# Editing a minibinder against a Maribrevibacterium harenarium hydrolase

The target was a hydrolase from Maribrevibacterium harenarium.

Target sequence: MKNFNTQLSLALGVKVTPITLAYMKEMEVDGRRRPPPKLVTLVDEVIAQLPKNAEVVLIGKSMGARIALEIAARIPVKCCIALGFPFHPVGKPEKSRLHHFNGLGNTPCVVFQGNRDKFGDPSWLSGVELPESVTLKWLSGLDHDFQGLKREGYCAVEVMKYLVEEVVPWCTGKIED

Starting binder: MEIFSNEAEDKQIFKVYKDGKKLTAIFDIDDDVREMEVLELDKNGNVLSSKIISVEEFMKEYGDYIIDD

Predicted starting complex, target first:
């Protein structure tokens, strides 16, 4: 995500601020891996870092997407952008996480999802109704990490460039109609 | 307008080496429950044993034996 944040910031002329979760900062300090705290703890922590007097766009990848949707259910945000939403745990399709989308109201949300993503593919999503404010955009040939097979001509730089271009209108609000 | 981004893995895998044994512990983030699935695998990747324990119990028993791979 570091290069994505940089390229998006260049395309928009707006700073993209990465947030590092506290448990990850602690691992950087002591070098000891540990499981994260409960999701609600992570959500509260990120909310505390957000400005109170500005329009906020949230971009979340994987668990960060779950955090972004939970924030949007609690405070007003301009838009949520999910990069690879983990709709269910890998191998546990019955454990739906669709409830994260229930609190959006009219807040625009776009989900960019690889069609080979093991956390939720087109087959699983075909039986799902998402709220009207949610737009789902499939990325052909990509997995959860937005990687494609190199024998099929996928290049990480080109994938990132495409993704930045697709995200820009959602940040500016120049989408729809 | 201010843009904030966050990335973290939703599924986490921990390798553990304790008392001559290699174990694989898997954590899937749940809203209500923090549990680890702890697996003993043979050399071919087949599951020899499996148990579910709390994250607290996992860290108490295995926290000092987590290794980088």

Every structure here was modeled, and every binding outcome was predicted from those models rather than measured.

## E7S/D10W

The first mutant, E7S/D10W, was predicted to destabilize the complex. On the binder's first strand, E7 had formed a salt bridge with target K61, and in the following loop D10 had paired with target R66 and R97. Serine and tryptophan gave up those pairings, although W10 still lay against target M63 and P86. Removing acids from such basic surroundings probably hurt, and the starting design remained the running best.

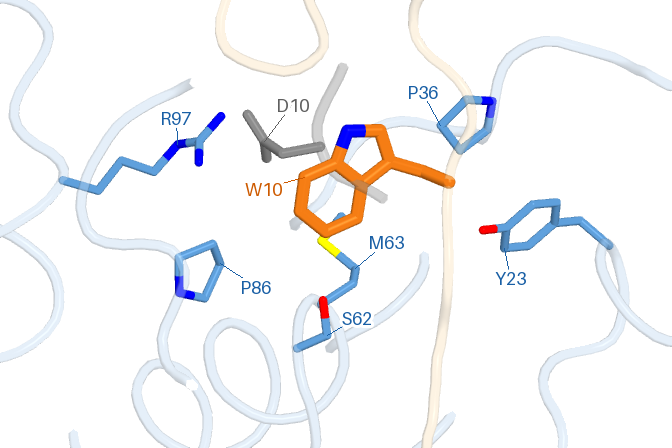
D10W near target M63, P86 and R97, with the old side chain in gray, the new one in orange and target residues in blue. The close-ups each come from a single predicted structure, whose polar contacts are dashed; the text follows the consensus of the predictions, so the two can differ.

## M1Q/E7D/F14L

With M1Q/E7D/F14L, predicted binding was reduced. At the binder's tip, glutamine traded methionine's contact with target V14 for hydrogen bonds to K78 and the C171 backbone. The shorter D7 lost the salt bridge to target K61, while L14, on the second strand, kept phenylalanine's partners. No single edit could be blamed, and all were dropped.

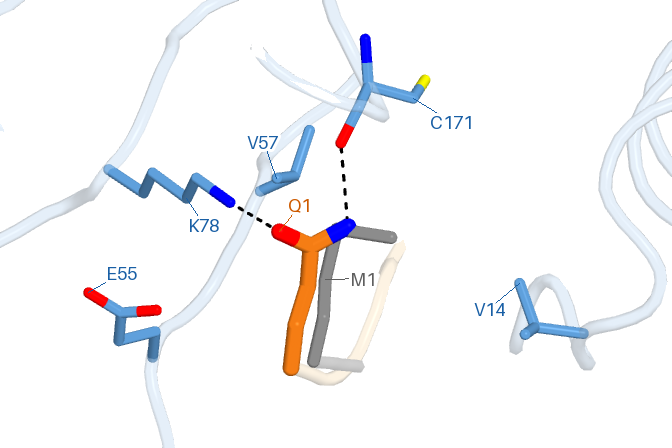
M1Q beside target V14, V57, K78 and C171.

## A8L/R34Q

A8L/R34Q was computed to be favorable and became the running best. On the first strand, L8 kept alanine's backbone hydrogen bond to target M63 and also reached Y23. In a binder loop, Q34 met target P36, P37 and K38 much as arginine had. The added nonpolar contact was a plausible reason for the gain, though the edits were not tested separately.

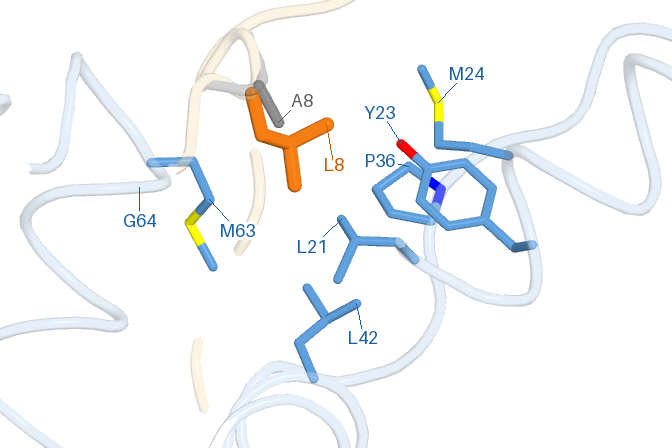
A8L among target Y23, P36 and M63.

## Q12F/I13M

For Q12F/I13M, on the second strand, the predicted effect was negative, and neither edit was kept. F12 rested on target P36 as glutamine had, and M13 preserved the hydrogen bond from its backbone to target R33. The contacts did not explain the decline.

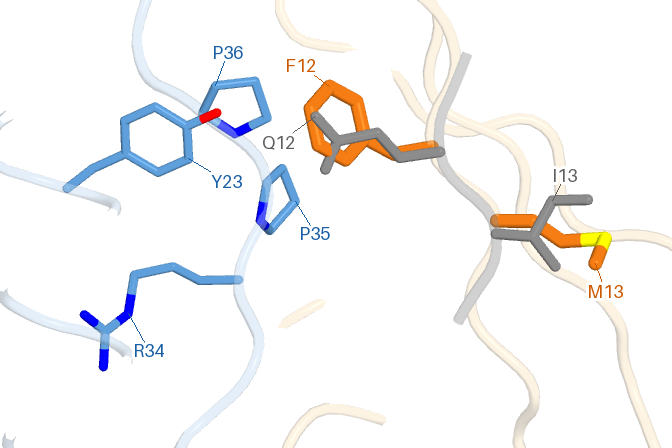
Q12F/I13M near target Y23, R34, P35 and P36.

## F4N/S5V

F4N/S5V was predicted to destabilize the complex severely and was discarded. Binder F4 had nestled among target T17, I19, L50, P51 and V56, while S5 had hydrogen-bonded to target N5. Their backbones had also tied the first strand to the target on both sides. The mutant could not be placed reliably, so its contacts were unknown, but it may have lost a nonpolar anchor.

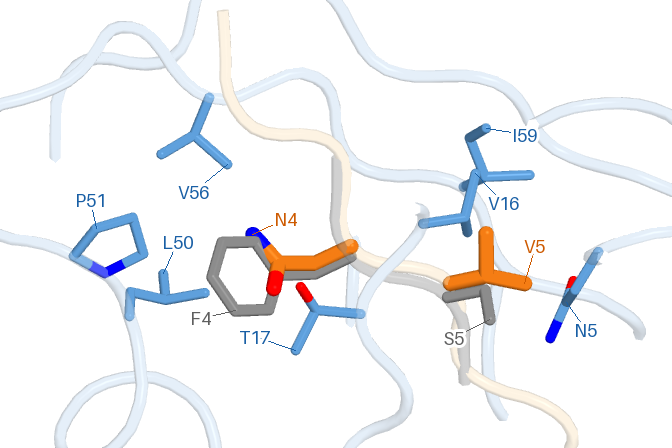
F4N/S5V with target N5, T17, L50, P51 and V56.

## I29P

I29P left predicted binding essentially unchanged. In this binder loop, isoleucine had touched target P36 and M63, and its backbone had hydrogen-bonded to R66 and R97. Proline only grazed those arginines, but binder L8 picked up target L21 and M24, perhaps in compensation. The running best stayed as it was.

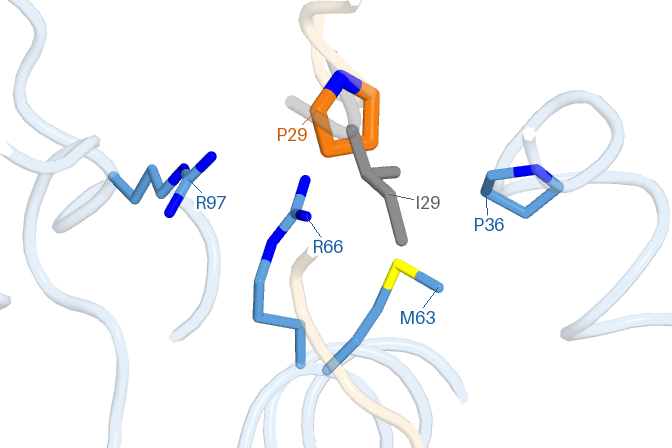
I29P beside target P36, M63, R66 and R97.

## F4N/I13Y/Q34Y

F4N/I13Y/Q34Y was computed to be strongly unfavorable and was not carried forward. Both tyrosines preserved the contacts of the residues they replaced. Binder N4, however, only brushed target I19 and I59, losing phenylalanine's packing and its backbone hydrogen bonds to V57 and I59. A small polar amide seemed poorly suited to this nonpolar site, although F4N was never tested alone.

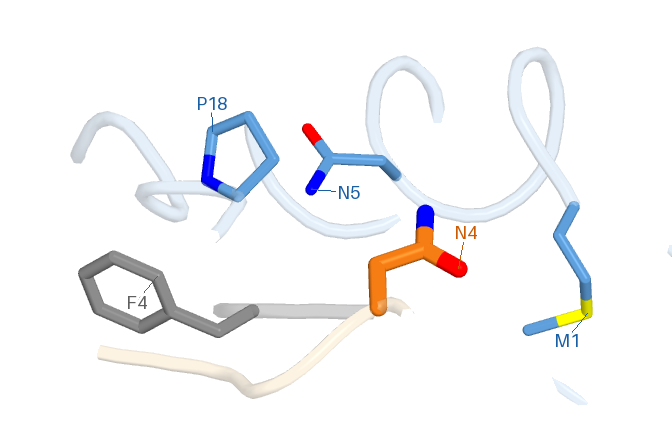
F4N, with the old binder laid onto the new pose, near target M1, N5 and P18.

## Q34N

The predicted effect of Q34N was neutral, so Q34 stayed. The shorter loop residue still touched target K38 but lost P37 and the hydrogen bond to the P36 backbone. Those contacts apparently contributed little.

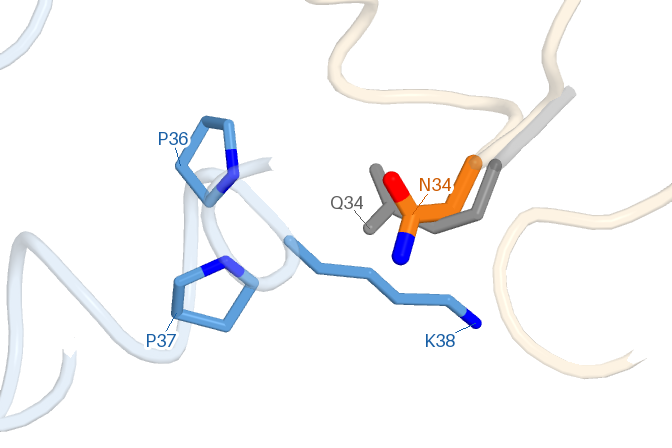
Q34N alongside target P36, P37 and K38.

## F27L/M59I

After F27L/M59I, predicted binding was about the same. On the third strand, L27 kept target P36 but let go of P35, and in the helix I59 kept target P35 but lost R34. New contacts elsewhere, including a salt bridge from binder D28 to target K92, may have balanced the losses. Neither edit was adopted.

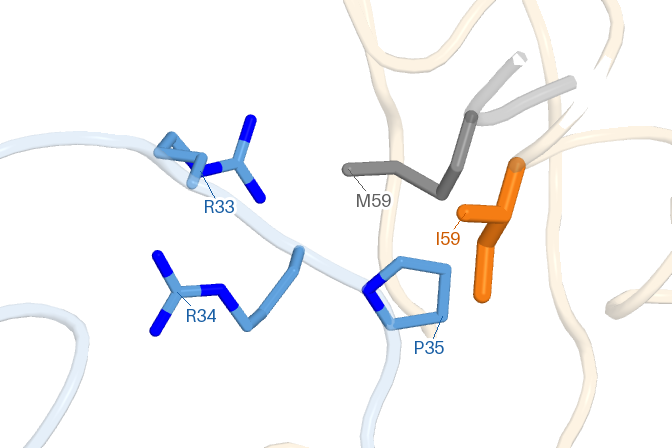
M59I next to target R33, R34 and P35.

## D64S

D64S was computed to be neutral and was left behind. Serine removed a salt bridge between this binder loop and target R32. Ion pairs often add little when water competes for both partners, which may have been the case here.

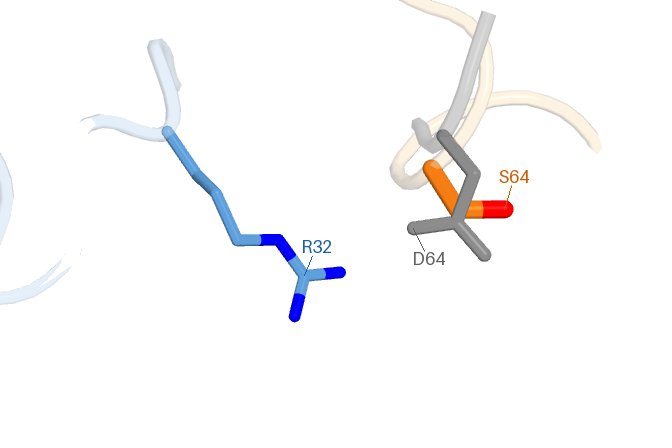
D64S beside target R32.

## N6L/I29P/V38I

N6L/I29P/V38I was predicted to stabilize the complex, and all three edits entered the running best. On the first strand, L6 retained asparagine's backbone pairing with target I59 and K61 while extending to V46, I67 and A68 in the target's helices. P29 kept the backbone bonds to target R66 and R97 but shed isoleucine's packing. Position 38, on the fourth strand, made no lasting target contact before or after. Leucine's longer reach was a possible explanation, but this mutant did not isolate it.

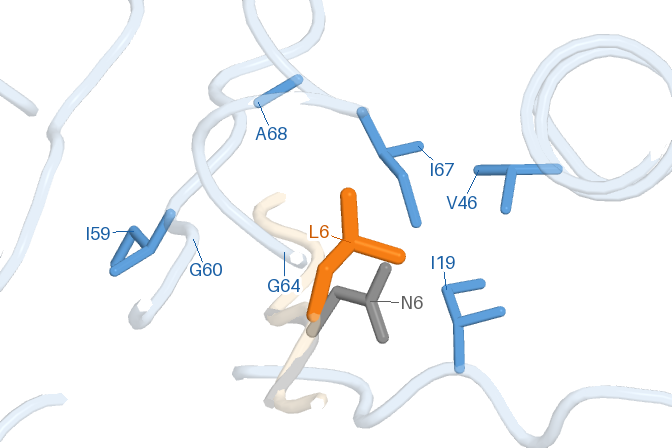
N6L among target I19, V46, I67 and A68.

## L6Q

With L6Q, predicted binding was effectively unchanged, and leucine was retained. Glutamine held the same backbone pairing and still touched target G64, but exchanged I19, V46, I67 and A68 for L21. This suggested that position 6 did not strictly need a nonpolar side chain.

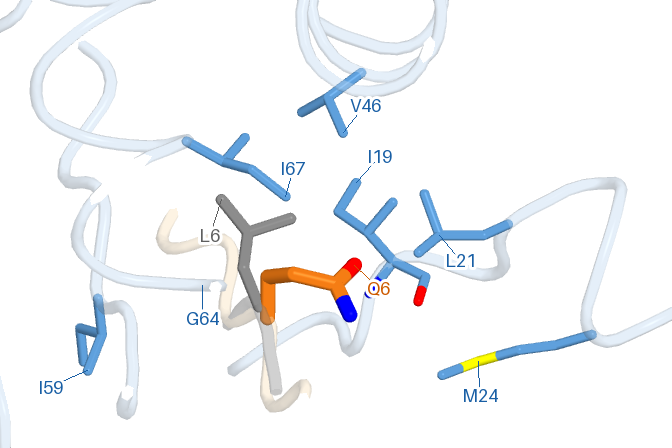
L6Q near target I19, L21, V46 and G64.

## F4Y/L6N

The predicted effect of F4Y/L6N was negative, so the running best stood. Y4 kept most of phenylalanine's neighbors but lost target V56, and N6 withdrew from target V46, I67 and A68. Either a hydroxyl in nonpolar surroundings or the reduced reach at position 6 could have been responsible.

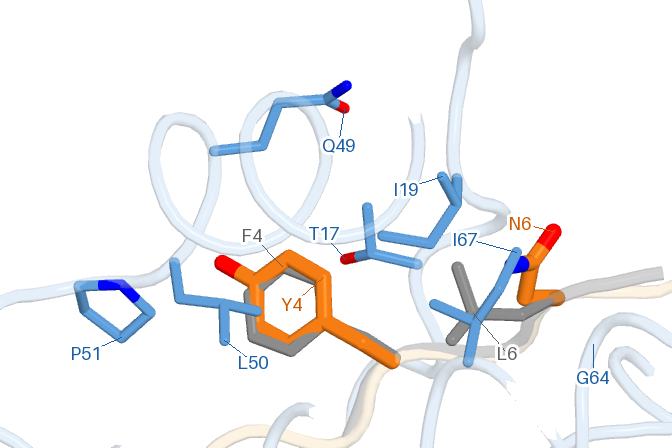
F4Y/L6N with target I19, L50, P51, G64 and I67.

## E7D/L8A/F27N

E7D/L8A/F27N sharply reduced predicted binding and was set aside. D7 still touched target M1 and K61, but A8 no longer reached target Y23 or P36, and N27 also lost P36. Stripping nonpolar cover from that proline was a likely cost, though polar contacts from binder D10, I13 and D28 disappeared too.

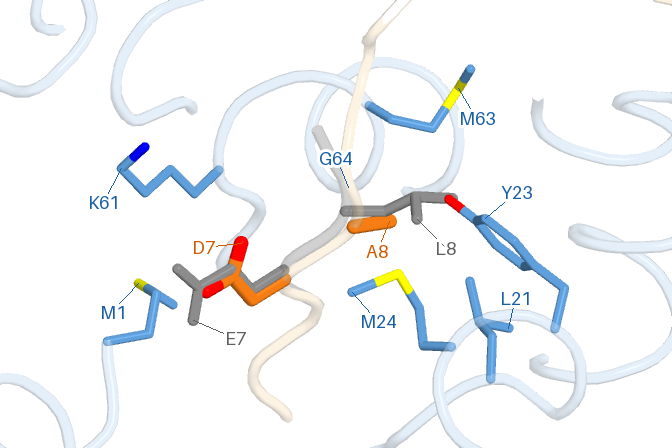
E7D/L8A near target M1, Y23, K61 and M63.

## D28N

D28N improved predicted binding and joined the running best. In this binder loop, aspartate had touched target P89 and formed a salt bridge with R97. Asparagine instead hydrogen-bonded to the backbone of target V90, while its own backbone engaged K92. Nearby, binder D30 gained a salt bridge to target K92. An amide can donate a hydrogen bond where a carboxylate cannot, which probably suited this target loop.

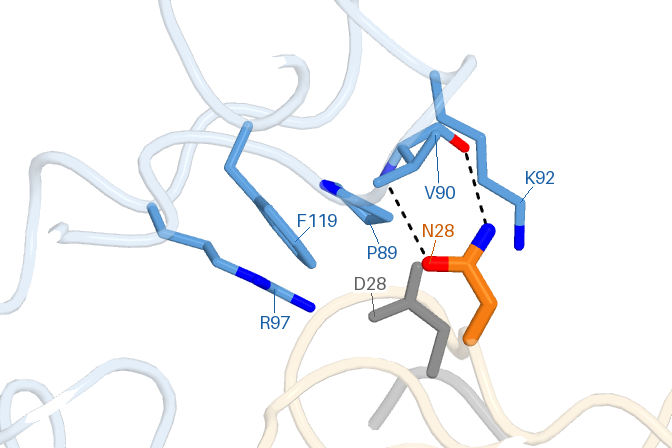
D28N beside target P89, V90, K92 and R97.

## F4L

F4L was predicted to neither stabilize nor destabilize the complex, and F4 stayed. Leucine preserved the backbone pairing and the contacts with target T17, I19 and V56, trading L50 and P51 for L58. Nonpolar bulk therefore seemed to matter more here than an aromatic ring.

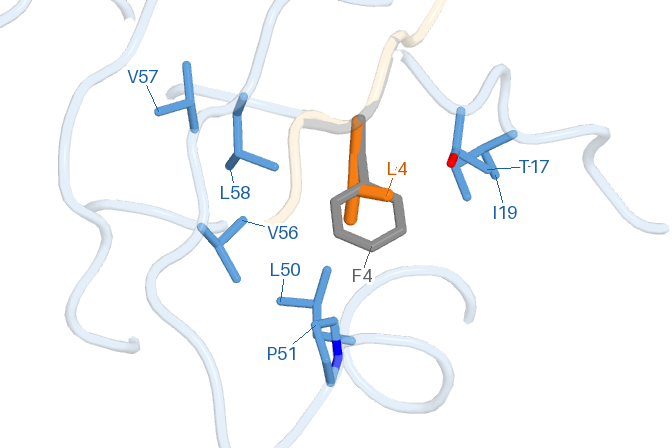
F4L among target T17, I19, V56 and L58.

## The final design: N6L/A8L/D28N/I29P/R34Q/V38I

The overall best carried these six edits, and its predicted binding was greatly improved over the start, with a confidently modeled interface.

Final sequence: MEIFSLELEDKQIFKVYKDGKKLTAIFNPDDDVQEMEILELDKNGNVLSSKIISVEEFMKEYGDYIIDD

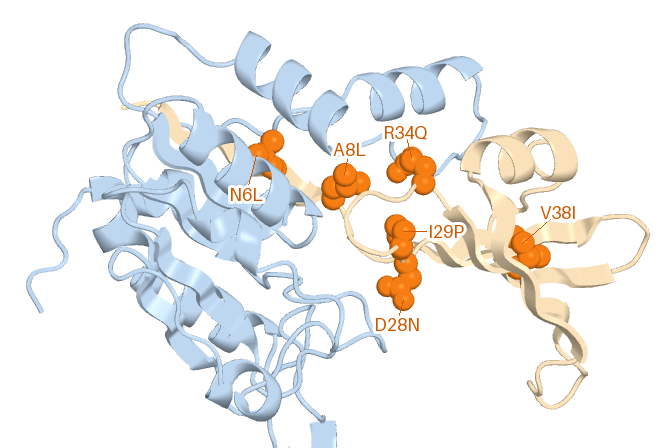
The whole final complex, with the target in pale blue, the binder in pale orange and side chains that differ from the start as orange spheres.

## What this target wanted from a binder

The predictions favored a first strand whose backbone, from binder positions 2 to 8, paired with the target along E55 to G64 and at T17 and I19. Position 4 suited a sizable nonpolar residue, either phenylalanine or leucine. Position 6 accepted leucine or glutamine, and leucine appeared preferable to alanine at position 8, though only combined edits tested that.

Beyond the strand, the clearest preference was for asparagine over aspartate at binder position 28, facing the backbone of target V90. The best design also placed its acidic D10 by target R66 and R97, and its F14 and F27 against the target's R33 to P36 stretch. Binder positions 27, 29, 34, 59 and 64 tolerated some change.

The predictions argued most strongly against mutants with asparagine at binder position 4, or with positions 7, 8 and 27 shrunk together. They also disfavored removing the acids at 7 and 10 together, as well as M1Q/E7D/F14L, Q12F/I13M and F4Y/L6N, where the individual edits' contributions remained unresolved.